Engineer: The target is an HTH crp-type domain-containing protein from Campylobacter, possibly a single domain of it: MIDRLNNDYSEKFDFLSRERIAKFRRESYARGDVIYAQKFKFIILLRGRAKLNCYENGKEFIFSFIRSGAYVCLDKNTSLEILSDCETLQINISELFGLLGDEFASSIINALIKNIYSQRILIKEIVFAKIQTRILNFLNRIANADKIVELPFNIMTLASLLGAPRQNVSQAITKLVNDKKIVKLKGNRIKIL

The starting design is a 63-residue minibinder: FFFFFFNDADLELLKEMKKVKGKEGMRRVFKNSISEEEFESFIENLEGFKSFSDVFLFFFFLD

Structure prediction before any mutation:
Amino acid sequence: MIDRLNNDYSEKFDFLSRERIAKFRRESYARGDVIYAQKFKFIILLRGRAKLNCYENGKEFIFSFIRSGAYVCLDKNTSLEILSDCETLQINISELFGLLGDEFASSIINALIKNIYSQRILIKEIVFAKIQTRILNFLNRIANADKIVELPFNIMTLASLLGAPRQNVSQAITKLVNDKKIVKLKGNRIKIL
Amino acid sequence: FFFFFFNDADLELLKEMKKVKGKEGMRRVFKNSISEEEFESFIENLEGFKSFSDVFLFFFFLD
Repeated sequence: MIDRLNNDYSEKFDFLSRERIAKFRRESYARGDVIYAQKFKFIILLRGRAKLNCYENGKEFIFSFIRSGAYVCLDKNTSLEILSDCETLQINISELFGLLGDEFASSIINALIKNIYSQRILIKEIVFAKIQTRILNFLNRIANADKIVELPFNIMTLASLLGAPRQNVSQAITKLVNDKKIVKLKGNRIKIL
Repeated sequence: FFFFFFNDADLELLKEMKKVKGKEGMRRVFKNSISEEEFESFIENLEGFKSFSDVFLFFFFLD
């Protein structure tokens, strides 16, 4: 995801006129340097690697690794730590918008949307795995000594007991079967493997 | 610890971009990223978003 954006930015960076690039502050940094912002700042990483850090209640969290050709926005609650010698273009966000061409703006939007969809995939996987765990815990609780469960109800009732959507429960059962965690037997019975 | 981070500076970027480009400029910018229907709904709600998590949640429920 980020790699496709990095390639786009390095090529599309050539769209900025020399006069528009001159309105950015060009700065070079060494490994270990940290960039802070007091107001919203837009940074293009021309060369090098960095990580975006967030501070919440005095705790530092790492939430993005930035490669050459990518951009990042900073505010007072974030910082950019330099991981290798780098070169940047920096501008306050309030000054950026007279400079954005449609192609550059589209690249920024595409990157944001792809990042949102990547996070959505991760969230769905976490929710789905939690449902699988809850299903296994339920089955283990009511299984007999041979690890066989007789279900006295249908999947809608199971979904209600687990507090989860019917479709997600059905998908989780299918995955448990495919991963060989359970086997469906005749007569609404399940064997835990 | 798994942690989803929503950078509110990105919301400020979106709002300032709309201020400069207007609705039709934003339509051109979003053209290849989302459908026209999704764009109309997004741009109508953009000014009401208070954090980037609102942007994320908007797109979370589109598909």

How does it sit?

Analyst: Structures and outcomes here are computed, with effects on binding estimated from modelled interfaces rather than measured. The binder's first helix lies across the target's Phe40, Cys73 and Phe97. Its second and fourth helices cover a hydrophobic target stretch from Ala105 to Ile123, and its phenylalanine-rich N-terminal loop reaches the target's Phe63 and Ile126. The binder's Lys21 and Arg28 form salt bridges with the target's Asp102.

Engineer: With the best design so far as each step's parent, what do M17F and V20K do in the first helix?

Analyst: Predicted affinity is much lower, and no reliable pose emerges. The binder's Met17 fits among the target's Phe97, Leu100, Ala105 and Ile109, with Val20 also against Phe97. A rigid ring may crowd that site, or lysine's charge may suit it poorly.

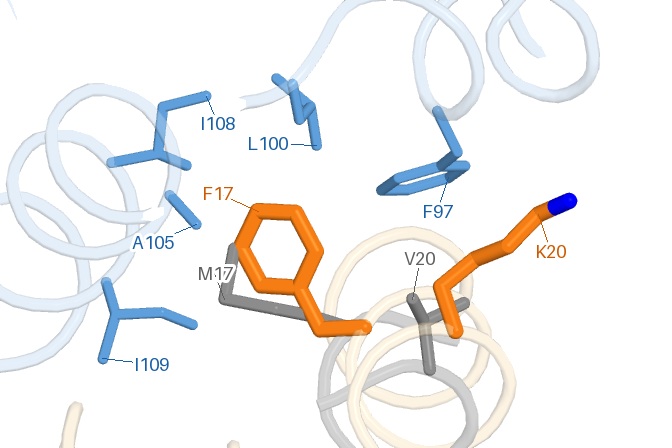
M17F and V20K near target Phe97, Leu100 and Ile109, with old side chains gray, new ones orange and target residues blue. Each close-up shows one of several predicted models, with close polar atoms joined by dashes; the text goes by what most predictions agree on, which may be fewer bonds.

Engineer: And F4Y with F59N?

Analyst: Predicted affinity is lower. In the loop, Tyr4 trades phenylalanine's hydrophobic contacts for a backbone hydrogen bond to the target's Gln119. In the fourth helix, Asn59 gives up the target's Ile116 and Tyr117. Both losses of packing could contribute.

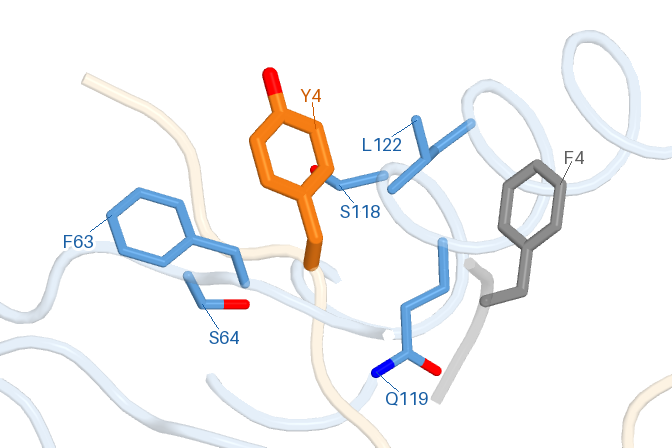
F4Y near target Gln119 and Leu122, with the old binder laid onto the new pose.

Engineer: What about A9S and V29I?

Analyst: They lower predicted affinity. Ser9 keeps the target's Phe40 and Cys73 and adds a hydrogen bond to Asp75, while Ile29 retains valine's partners. Two packing contacts vanish elsewhere, but the cause is unclear.

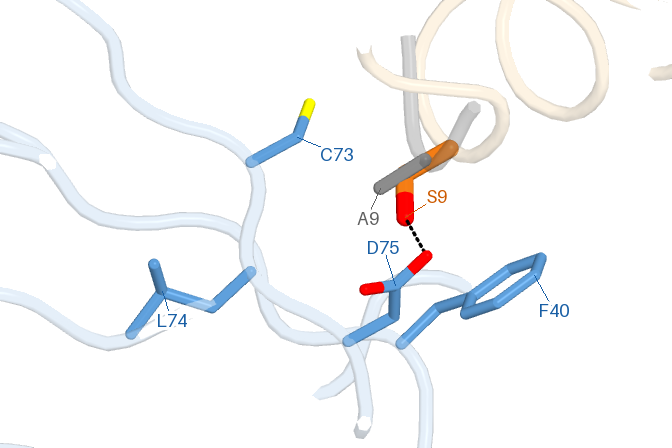
A9S beside target Phe40, Cys73 and Asp75.

Engineer: How do F1Y and F30L fare?

Analyst: Predicted affinity is far lower, with no dependable pose. The binder's Phe1 has no lasting contact, whereas Phe30, in the second helix, rests against the target's Ile109 and Ile113. Losing that ring is the likelier cause, though it isn't tested alone.

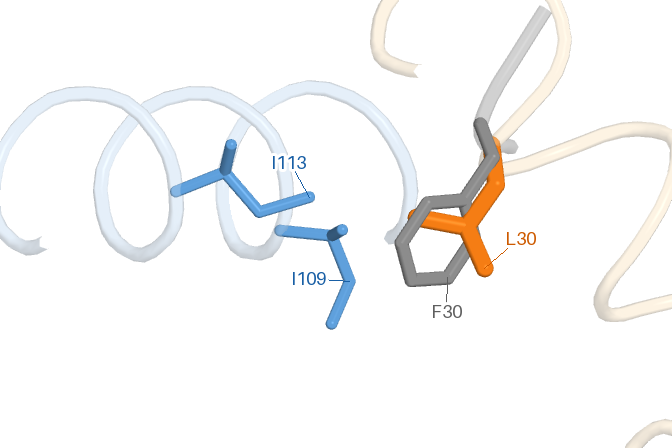
F30L beside target Ile109 and Ile113.

Engineer: Take F2I and F4M in the loop.

Analyst: Predicted affinity is about the same, so the parent stays. Ile2 still reaches the target's Ile126, and Met4 keeps Gln119 and Ile123. Both lose Leu122, which suggests these rings are dispensable.

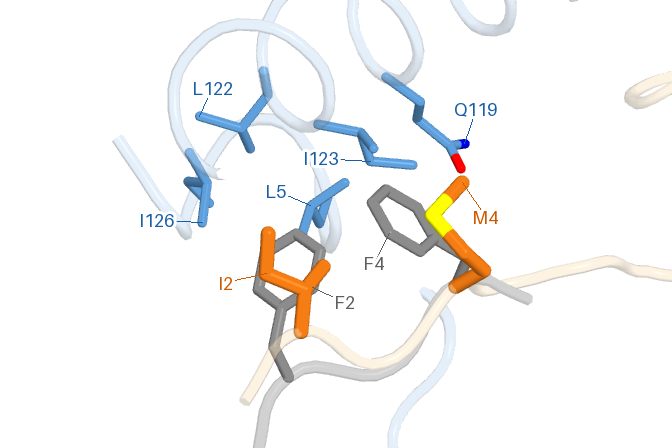
F2I and F4M near target Leu122, Ile123 and Ile126.

Engineer: What happens with L13V and F30I?

Analyst: Predicted affinity drops sharply, and the binder's placement becomes uncertain. Its Leu13 touches the target's Cys73 and Phe97, and its Phe30 covers Ile109 and Ile113. Smaller, beta-branched side chains may underfill these sites and also favor helices less than leucine does.

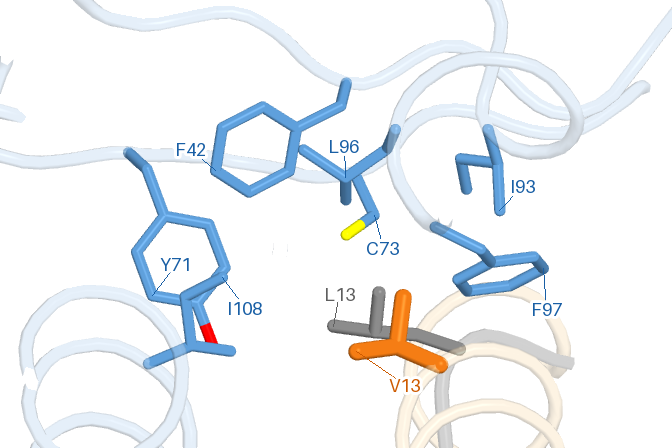
L13V among target Phe42, Cys73 and Phe97.

Engineer: And K21R with D63S?

Analyst: The result is lower predicted affinity. Arg21 preserves the salt bridge to the target's Asp102 but loses lysine's hydrogen bond to the Leu100 backbone, so charge alone may not suffice. At the binder's C-terminus, Ser63 loses only a faint contact with the target's Lys124.

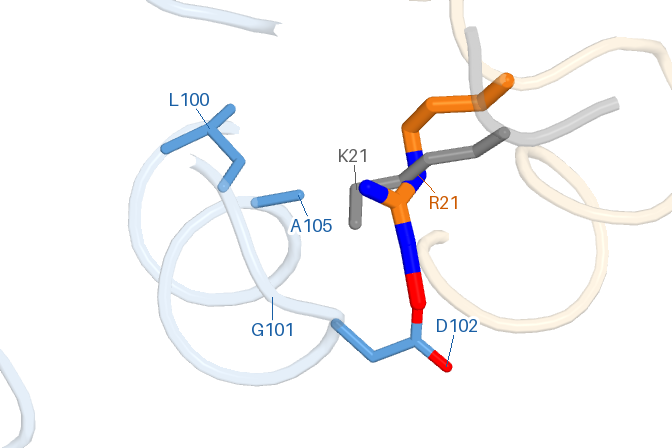
K21R near target Leu100 and Asp102.

Engineer: What do I34F and F52E do?

Analyst: Predicted affinity falls. The binder's loop residue Phe34 meets the target's Ile113 more fully, but Glu52, in the fourth helix, abandons Leu112 and Ile116. A carboxylate is probably a poor cover for those hydrophobic side chains.

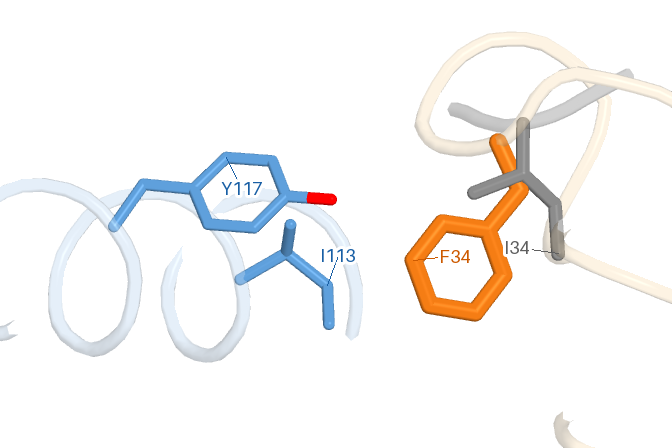
I34F near target Ile113 and Tyr117.

Engineer: How about D10I and R28D?

Analyst: Predicted affinity is lower. The pose shifts, and although Ile10 adds the target's Cys73 to its contact with Leu112, Asp28 forfeits the salt bridge to the target's Asp102. Reversing that charge plausibly outweighs the added packing.

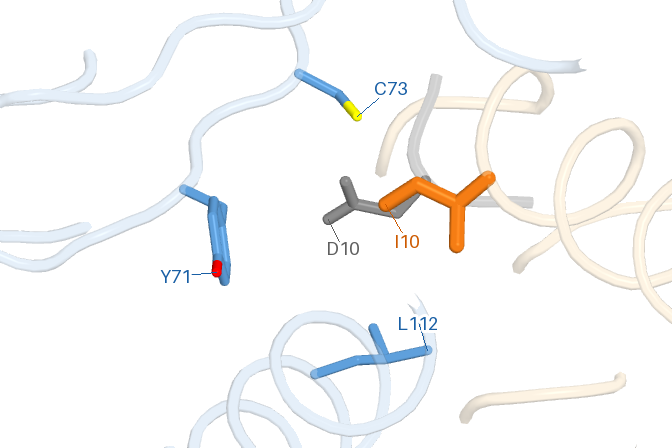
D10I near target Cys73 and Leu112.

Engineer: And F2M with F5L?

Analyst: Predicted affinity is essentially unchanged, and neither is kept. Met2 moves from the target's Leu122 and Ile126 to Ile62, while Leu5 retains Cys54 and Phe63. The loop seems tolerant of other hydrophobic residues.

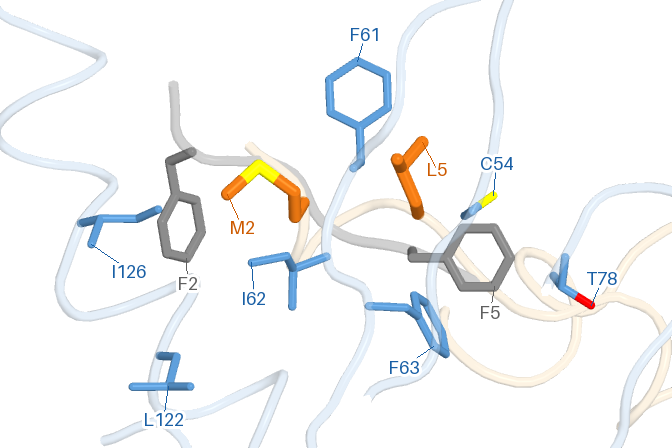
F2M and F5L near target Cys54, Ile62, Phe63 and Ile126.

Engineer: What comes of E16L and L57F?

Analyst: Predicted affinity is higher, and both enter the parent. In the first helix, Glu16 touches only the target's Phe97, whereas Leu16 reaches Ile93, Leu96 and Phe97. Matching this patch with a nonpolar residue probably helps, since the binder's position 57 has no lasting contact either way, but the effects aren't separated.

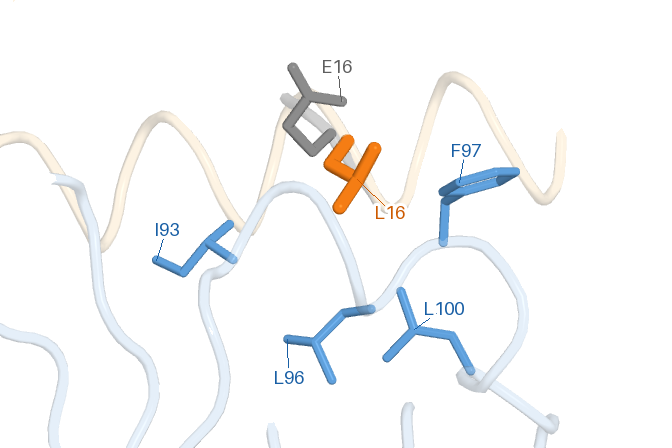
E16L beside target Ile93, Leu96 and Phe97.

Engineer: What about V20Q and S33A?

Analyst: This pair raises predicted affinity and is carried forward. Gln20 keeps valine's contact with the target's Phe97 and adds hydrogen bonds to the backbone of Gly98 and Leu100. Its amide appears well suited to that loop's polar backbone groups. Ala33 only grazes the target's Ile113, which serine contacts, though alanine may stabilize the second helix.

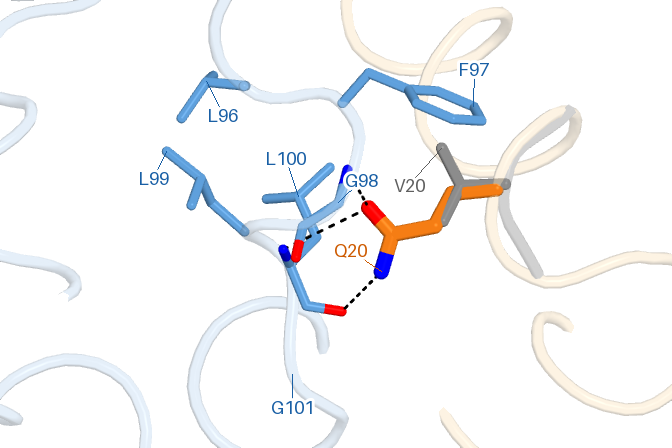
V20Q beside target Phe97, Gly98 and Leu100.

Engineer: How do A9F and F30A compare with that parent?

Analyst: Predicted affinity is much lower. Phe9 adds the target's Lys41, Phe42 and Ile93 to alanine's partners, and Ala30 still touches Ile109, so contacts alone explain little. The new ring may displace the binder's Leu13, which loses Phe42, or removing Phe30 may leave a cavity.

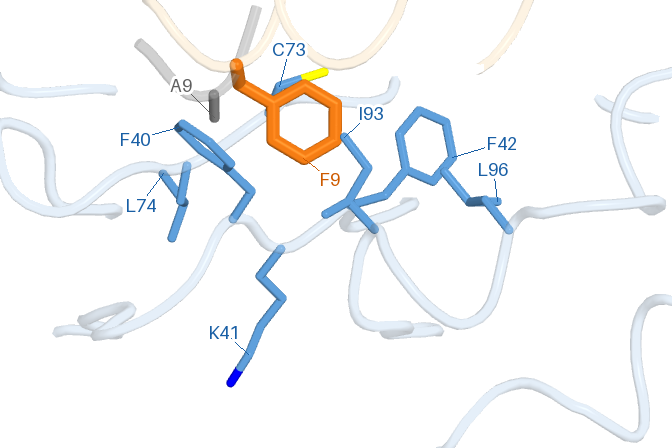
A9F among target Phe40, Phe42, Cys73 and Ile93.

Engineer: And D8S with I34L?

Analyst: Predicted affinity holds about level, and the parent stands. Where aspartate only brushes the target, Ser8 meets Phe40 and makes a backbone hydrogen bond to Asp75. Leu34 loses the target's Ile113, so the effects may cancel.

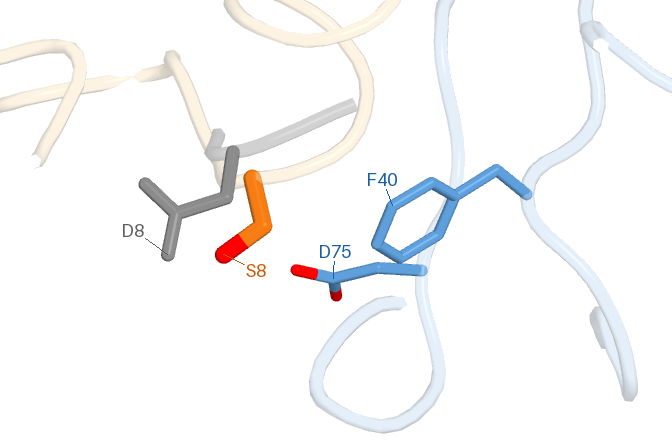
D8S near target Phe40 and Asp75.

Engineer: What do E12R and K21G do?

Analyst: Predicted affinity falls steeply. Arg12 keeps the target's Phe40 and adds Ile93, but Gly21 loses the Asp102 salt bridge, the Leu100 hydrogen bond and the contact with Ala105. That loss, with glycine's tendency to loosen helices, is the likelier explanation.

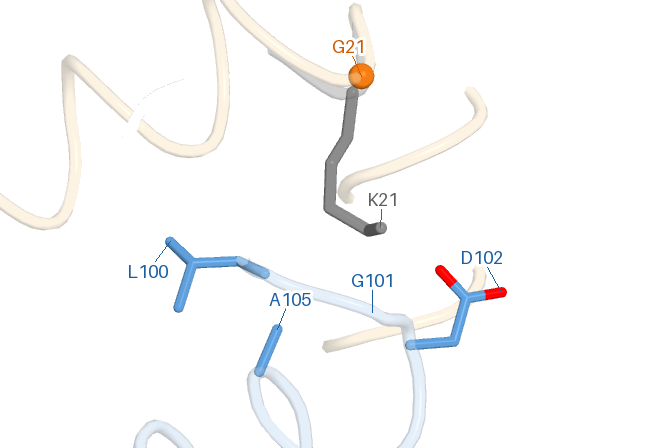
K21G near target Leu100, Asp102 and Ala105.

Engineer: Consider V55M and F59L in the fourth helix.

Analyst: They give lower predicted affinity. The binder's Phe59 spans the target's Ile113, Ile116 and Tyr117, with a backbone hydrogen bond to Arg120, while Leu59 merely skims Ile116. Met55 loses valine's marginal contact. As with F59N, a smaller residue seems unable to replace the ring.

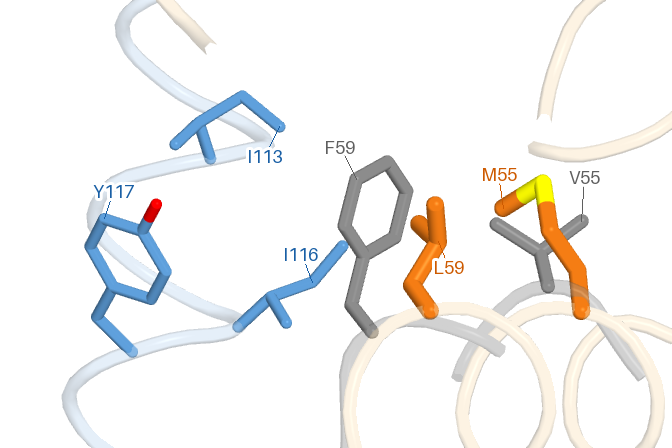
V55M and F59L near target Ile113, Ile116 and Tyr117.

Engineer: And F5R with F56L?

Analyst: Predicted affinity is higher, so both are kept. In this parent, Phe5 lies against the target's Leu52, Cys54 and Thr78. Arg5 instead meets Ile66 and hydrogen-bonds to the Tyr71 backbone, while the binder's Phe6 gains Leu112, Asn115 and Ile116. Leu56 keeps Ile116 but releases Gln119 and Ile123. The loop may be better seated, although either replacement could be responsible.

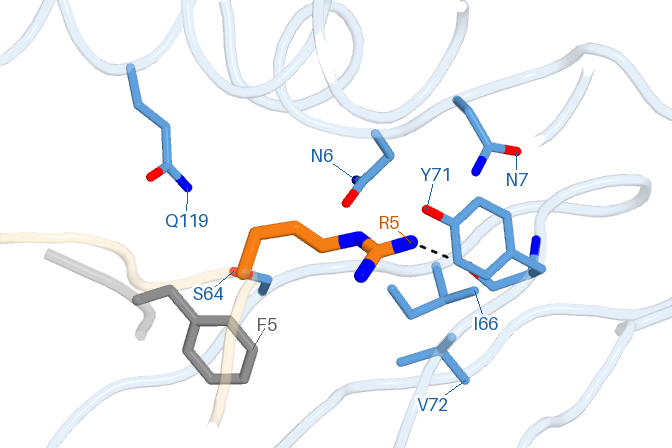
F5R near target Ile66 and Tyr71, with the old binder laid onto the new pose.

Engineer: Which design is best overall?

Analyst: The one carrying F5R, E16L, V20Q, S33A, F56L and L57F, with a confidently modelled interface and far higher predicted affinity than the start: FFFFRFNDADLELLKLMKKQKGKEGMRRVFKNAISEEEFESFIENLEGFKSFSDVLFFFFFLD

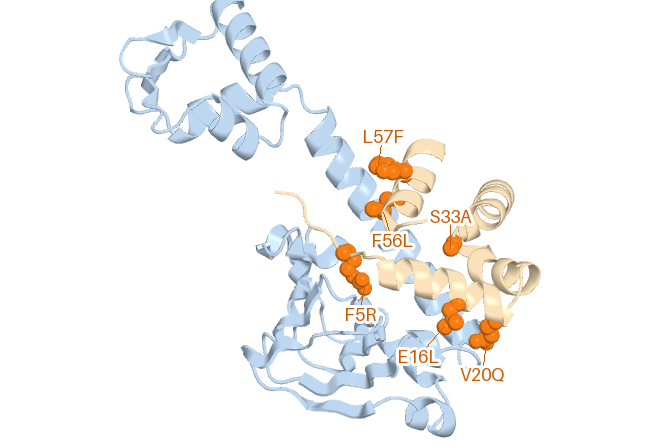
The final complex, with the target pale blue, the binder pale orange and side chains that differ from the start as orange spheres.

Engineer: So what does this target want from a binder?

Analyst: The predictions favor hydrophobic cover with precisely placed polar groups, though paired replacements make each assignment an inference. The binder's Leu13, Leu16 and Met17 cover the target's surface around Phe42, Ile93, Phe97 and Leu100, while its Phe30, Phe52 and Phe59 cover Ile109, Leu112, Ile113 and Ile116. Binder Gln20 and Lys21 bond to the target's loop backbone, and Lys21 and Arg28 pair with its Asp102. The binder's N-terminal loop is more permissive, accepting other hydrophobic residues at 2, 4 and 5, or an arginine at 5 that reaches the target's backbone.

The predictions argue against shrinking the binder's Phe30 or Phe59, placing acids at 28 or 52, and replacing Lys21. Rings at 9 or 17 are also suspect, and extra contacts at one position need not improve the whole design.